Our target is FlgN, a flagellar protein from Gammaproteobacteria. The site is almost entirely helical, with hydrophobic patches set among charged and polar side chains, and a short loop at one edge.

The target sequence: MADENQQARLVSLLTQEEEAAGLLLQSLEEEFTALKAHNAPALEQAVSQKQNCVERLEATGRQRMGLLNQPAGPADAKAIEQRLQDQDKTGNLVQLWRQLQDTATRCQEHNRRNGRLVSAHQDRVTQILGILRGQPIKSGLYGPDGSTVSGSDPHTMVKA

We start from a two-helix minibinder of 63 residues: MSREELKAILSRMIRIARRLARANRRAIRIFREIFGGPDDPQDRLVLKTDSRYPESLKLLKAL

Computed backbone of the complex, before any changes:
Amino acid sequence: MADENQQARLVSLLTQEEEAAGLLLQSLEEEFTALKAHNAPALEQAVSQKQNCVERLEATGRQRMGLLNQPAGPADAKAIEQRLQDQDKTGNLVQLWRQLQDTATRCQEHNRRNGRLVSAHQDRVTQILGILRGQPIKSGLYGPDGSTVSGSDPHTMVKA
Amino acid sequence: MSREELKAILSRMIRIARRLARANRRAIRIFREIFGGPDDPQDRLVLKTDSRYPESLKLLKAL
Repeated sequence: MADENQQARLVSLLTQEEEAAGLLLQSLEEEFTALKAHNAPALEQAVSQKQNCVERLEATGRQRMGLLNQPAGPADAKAIEQRLQDQDKTGNLVQLWRQLQDTATRCQEHNRRNGRLVSAHQDRVTQILGILRGQPIKSGLYGPDGSTVSGSDPHTMVKA
Repeated sequence: MSREELKAILSRMIRIARRLARANRRAIRIFREIFGGPDDPQDRLVLKTDSRYPESLKLLKAL
């Protein structure tokens, strides 16, 4: 009936989500390697792939949410699993969802790790810019509280 | 290396880092909104990093 069509479409969408999540995980590993090696061409390639994968994940995830009539706002992974289990004749939907959740969790962990390296990369850029402007190097132009006291004013730079 | 060559290298480094940070930010949103991932304090650090690039570009242009 209509529910059988929905199950087939959910299988297709979850499969597409898992494919995009797997590619995202691969791009996060490439990003990590490129960040450690300071390899700009590899970073450009990794970020482009990451952007494409994130776009695909968003698109397929929104279609799944529409098919499940999920409420707006932050998703509830356990509630989604229960919705799938209630209509899952073969156990296939729940299996796909659990695999996808595992892949998404690994992506989150890698994304956080890589985010810390991007922050360090930005600190290095700030340091190089400070040297080129002839001003003393400070830990971040914003300081711990985010202030941009006098150090951002070129007129007050002391030439070494 | 010339001043212009160095500025080009820094511009590339800044552009790449900005793209990475924006992709990380979008990924964090997707994990929360679509997959139901938990809130994590480290995600706030990733989001904060994105706000630094406009100042870096301003400093570069002042050279």

Every structure and outcome here is computational, judged from a predicted interface rather than an assay. Mutations are always in the binder, and each variant is built on and compared with the template, our best design so far.

## Variant 1

We begin with F35→L, G36→R and L60→M, and computed binding stays about level. Leucine gives up the phenylalanine's contacts with target L57, W97 and L100, while binder I34 takes over the last two. R36 hydrogen-bonds to the backbone of target A75, and M60 only grazes target L129. Gains and losses may cancel. We keep the template.

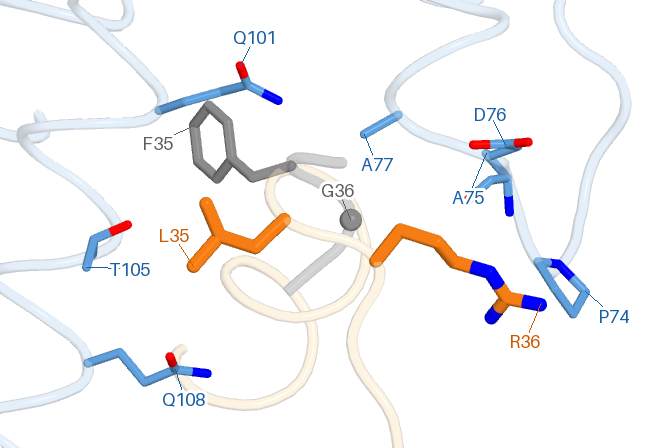
F35→L and G36→R near target A75, Q101 and Q108, with the old binder laid onto the new pose; old side chains are gray, new ones orange and target residues blue. Only one of the repeated predictions is pictured each time, with dashes for its possible hydrogen bonds; the text goes by what most predictions agree on, which may be fewer bonds.

## Variant 2

With V46→I, L60→W and A62→T, predicted affinity is essentially unchanged. Isoleucine reaches target R112 as well as G115, tryptophan meets target L129 just as leucine did, and threonine hydrogen-bonds to target R133. These additions along the second helix bring no clear benefit, so the template stays.

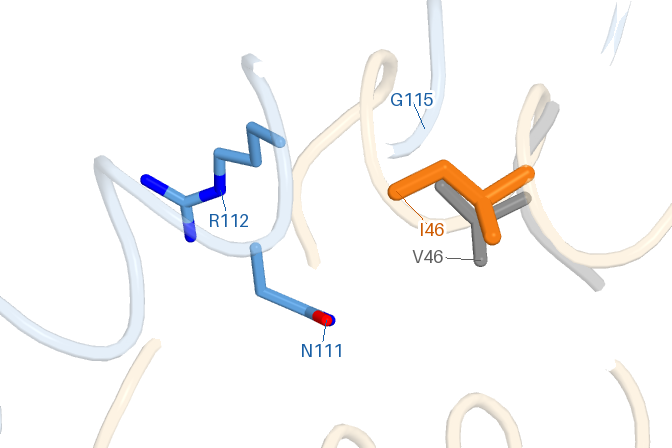
V46→I beside target N111, R112 and G115.

## Variant 3

Next come L20→Y and Q42→N, and this variant is predicted to bind more weakly. Tyrosine keeps target E31, V47 and V118 but loses L43. The shorter asparagine drops the hydrogen bond to target R116. Either loss could matter, and we leave both mutations behind.

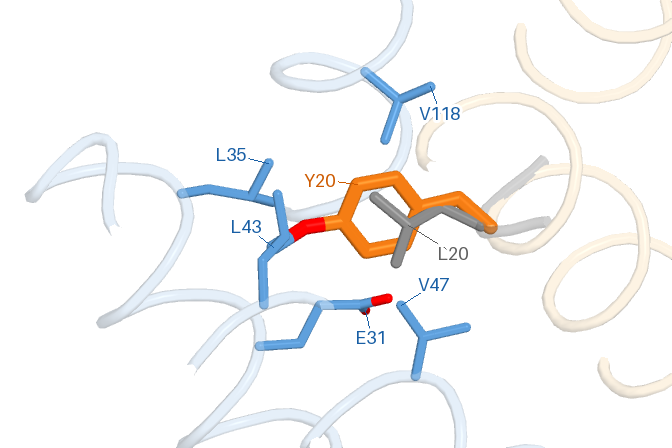
L20→Y among target E31, L43, V47 and V118.

## Variant 4

When we make R19→K and A27→L, the modelled interface improves. Lysine gives up arginine's hydrogen bonds to target S48 and Q51 in this model. At position 27, alanine hardly reached the target, whereas leucine rests against target L24 and V54. Filling that hydrophobic gap is the likelier explanation, though the mutations are not separated. Both enter the template.

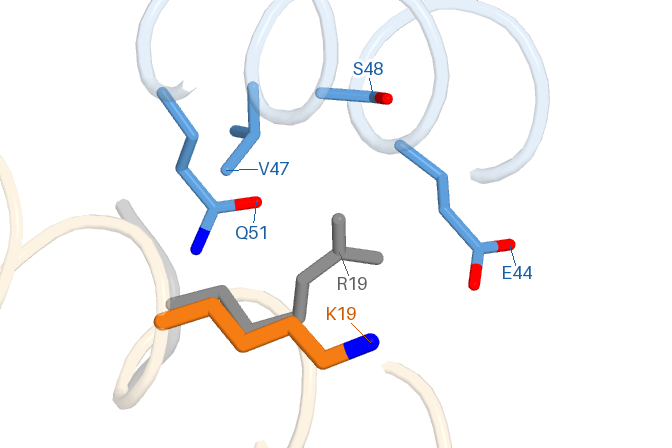
R19→K near target V47, S48 and Q51.

## Variant 5

R12→H and L63→M leave computed binding much where it was. Histidine replaces the salt bridge to target E44 with a hydrogen bond, and methionine covers the same target L132 and R133 as leucine. Position 12 apparently can do without a full charge. Neither mutation is kept.

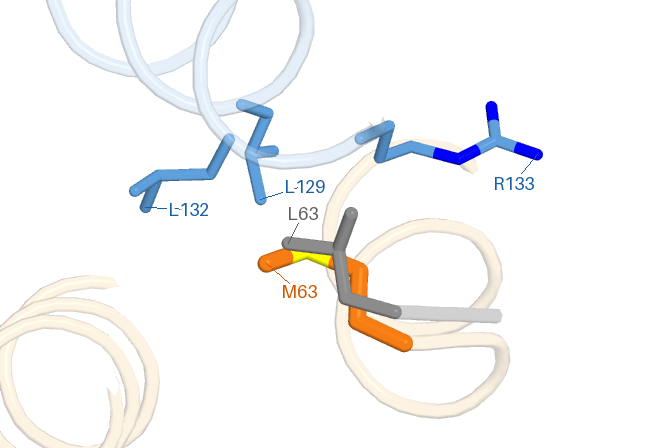
L63→M beside target L129, L132 and R133.

## Variant 6

Now take R12→Y and L20→R: predicted affinity is higher. Tyrosine lies against target A40 and E44 and hydrogen-bonds to the glutamate. R20 still touches target V47 and adds a salt bridge to E31, despite the like charge of target K50 nearby. Arginine plausibly suits this mixed surface because it has a hydrocarbon stem and a charged tip. The pair shares the credit, and we carry both forward.

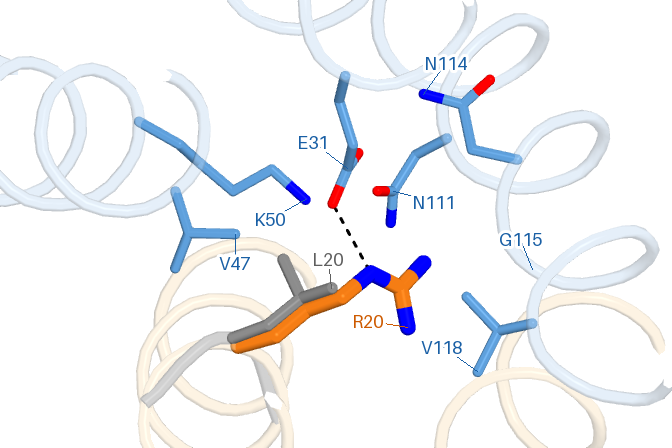
L20→R among target E31, V47, K50 and V118.

## Variant 7

With I34→R, Q42→G and S56→A, the design is predicted to bind more tightly. Isoleucine sat against target L100, Q101 and A104. Arginine instead runs along target E58, G61, R62 and M65, hydrogen-bonding to the E58 backbone, although R62 carries the same charge. Meanwhile, binder F35 regains target W97 and L100, so the gain may come from these neighbours each having their own surface.

Glycine largely lets go of target R112, and position 56 makes little contact before or after. All three mutations join the template.

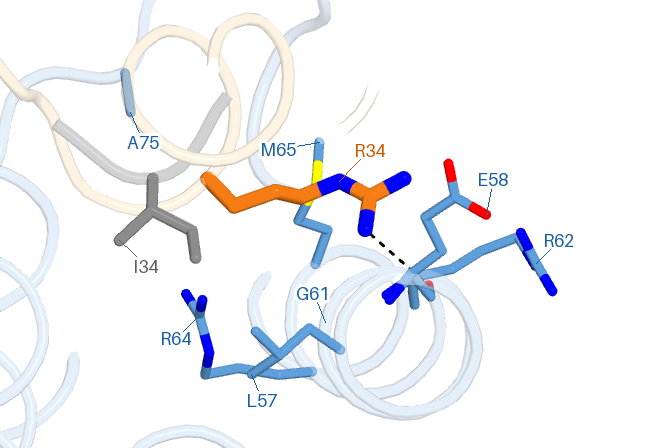
I34→R near target E58, G61, R62 and M65, with the old binder laid onto the new pose.

## Variant 8

For R22→E, F31→L and D40→E, computed binding goes down sharply. Position 22 has no lasting target contact either way. Leucine at 31 trades target C107 for A104, and E40 retains the salt bridge to target R112. Yet the whole binder settles differently, and its Y12 loses target E44. These modest local changes do not readily explain that movement. The template stands.

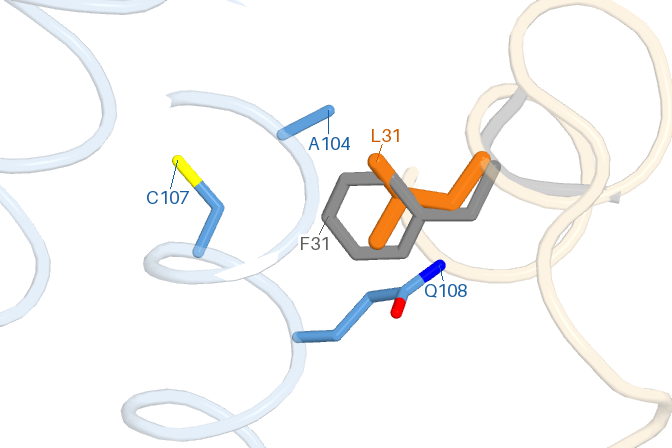
F31→L beside target A104, C107 and Q108.

## Variant 9

F31→L paired with F35→N makes the design far less likely to bind, by the model. L31 still reaches target C107 and Q108. Asparagine, however, leaves target W97, L100 and A104 to hydrogen-bond with T105 and Q108, and binder R32 loses its backbone bond to target A75. Polar contacts seem a poor substitute for hydrophobic burial here, though both rings went at once. We keep the phenylalanines.

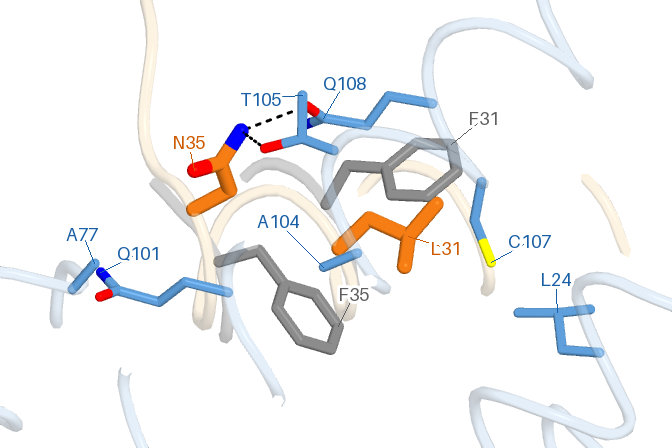
F35→N and F31→L near target A104, T105, C107 and Q108, with the old binder laid onto the new pose.

## Variant 10

Here we combine A23→V with D40→E, and the modelled interface deteriorates badly. Valine touches target K50 and Q51, as alanine did, and glutamate still pairs with target R112. But the binder moves, breaking hydrogen bonds from its Y12 to target E44 and from its N24 to target K50. Extra bulk or extra reach could be responsible. Neither mutation goes forward.

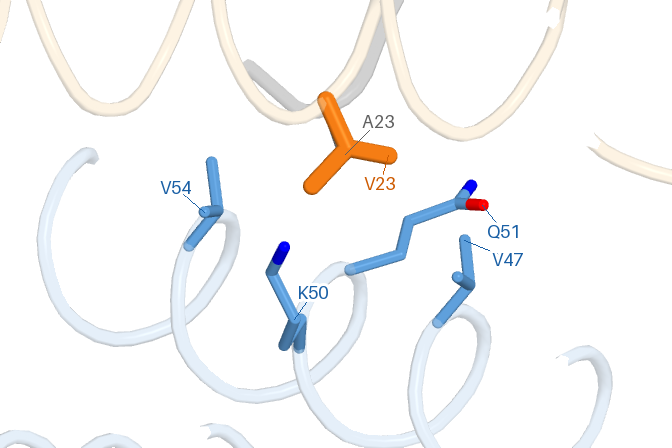
A23→V among target V47, K50, Q51 and V54.

## Variant 11

With just F31→L and D40→E, predicted affinity is much lower, so variant 8 did not need R22→E for its drop. L31 keeps target C107 and Q108, while E40 touches target R112 without a salt bridge. Once more the binder is displaced. All three variants carrying D40→E do this, which casts suspicion on the longer side chain without isolating it. We stay with the template.

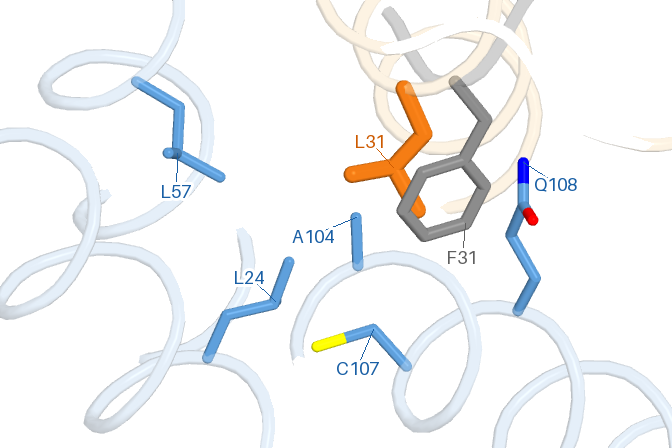
F31→L near target L24, A104, C107 and Q108.

## Variant 12

Combine A23→V with L59→A, and computed binding goes down. Both positions keep their partners: target K50 and Q51 for valine, and L129 for alanine. Elsewhere, binder L45 and T49 lose target R116 and S119, respectively. Valine may crowd the first helix's contact face, or alanine may bury too little, but the contacts cannot decide. The template is unchanged.

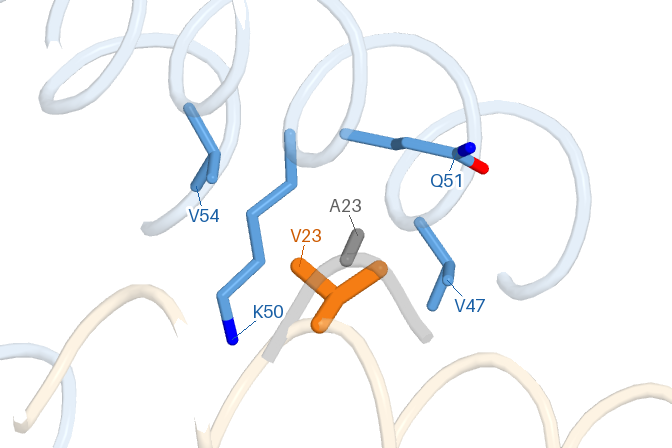
A23→V beside target K50 and Q51.

## Variant 13

The variant with Y12→R and F35→L is predicted to bind much more weakly. Arginine restores the salt bridge to target E44 but loses A40. Leucine holds target W97 and L100 but loses A104. Remember that F35→L was tolerated in variant 1, where binder I34 covered the patch. With R34 lying elsewhere the ring may matter more, though losing tyrosine could also contribute. We adopt neither mutation.

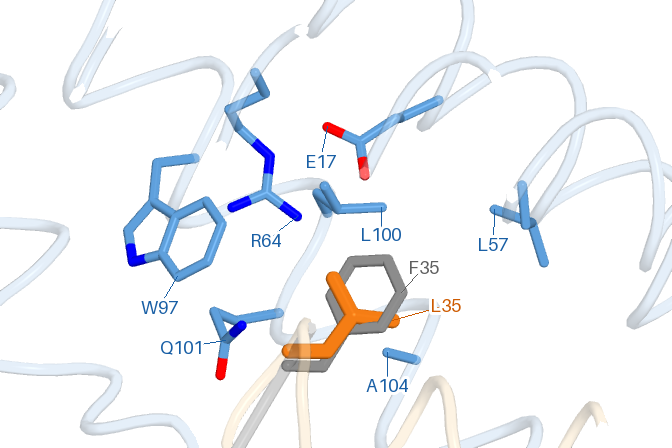
F35→L among target W97, L100, Q101 and A104.

## Variant 14

Next are E33→Q and L63→P, and predicted affinity falls steeply. Position 33 only brushes the target's G73–A75 loop with either side chain. Proline loses leucine's hold on target L129 and L132, and the binder changes position. The terminal leucine may be an anchor, although removing the charge at 33 is not ruled out. We retain the template.

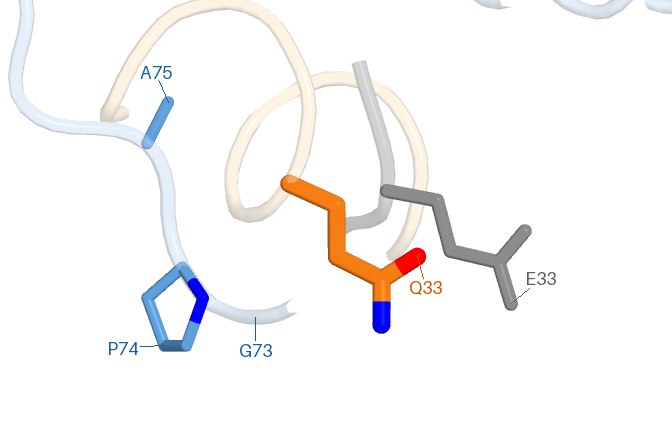
E33→Q near target G73, P74 and A75.

## Variant 15

By the model, R26→F with D40→N is much less likely to bind. Phenylalanine still touches target V54, and asparagine still touches target R112. But neither is charged, so the salt bridges to target E58 and R112 both disappear. That is a plausible cause, though we cannot apportion it. Both mutations are set aside.

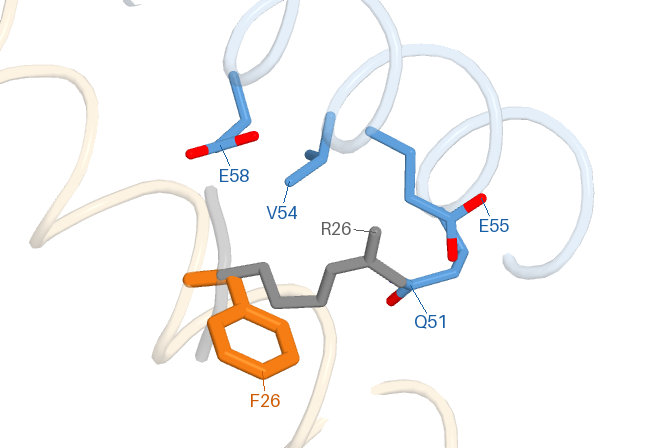
R26→F beside target V54, E55 and E58.

## Variant 16

With R26→K and L27→E, the modelled interface deteriorates markedly. Lysine preserves both the contact with target V54 and the salt bridge to E58. Glutamate loses V54 and places a charge against target L24, making it the likelier culprit, since a carboxylate is costly to bury. The template stays.

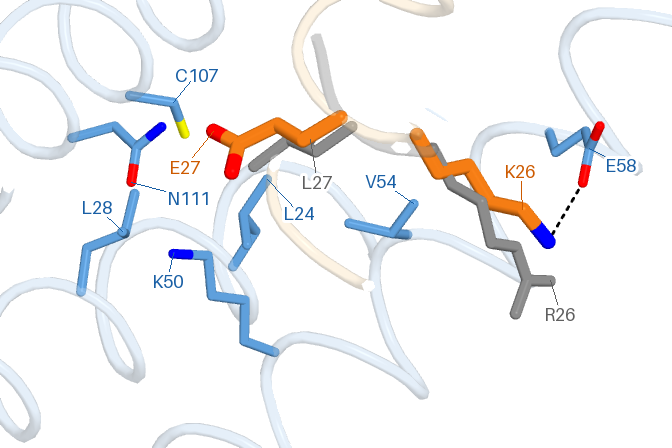
L27→E and R26→K near target L24, V54, E58 and N111.

The best design overall is therefore variant 7, carrying R12→Y, R19→K, L20→R, A27→L, I34→R, Q42→G and S56→A. It is predicted to bind far more tightly than the start, and the model is confident in its interface.

Its sequence: MSREELKAILSYMIRIARKRARANRRLIRIFRERFGGPDDPGDRLVLKTDSRYPEALKLLKAL

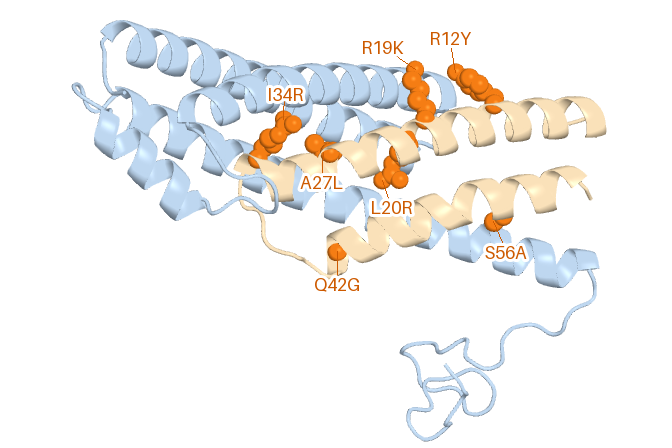
The final complex, with the target pale blue, the binder pale orange and side chains that differ from the start as orange spheres.

So what does FlgN want from a binder? Because mutations always came in groups, preferences at single positions remain inferences. The predictions favor a hydrophobic centre on the first helix: leucine at 27 against target L24 and V54, phenylalanine at 31 against target C107 and Q108, and phenylalanine at 35 against target W97, L100 and A104.

Around that centre, they favor side chains that combine surface contact with a polar partner: tyrosine at 12 for target E44, and arginines at 20, 26 and 34 for target E31, E58 and the E58 backbone, respectively. They also favor keeping alanine at 23, aspartates at 40 and 43 facing target R112, and leucines at 59 and 63 against target L129, with the latter reaching L132.

The predictions argue against polar or charged residues in the hydrophobic centre, smaller replacements for its rings once R34 is present, valine at 23, proline at 63, and lengthening or neutralizing the aspartate at 40.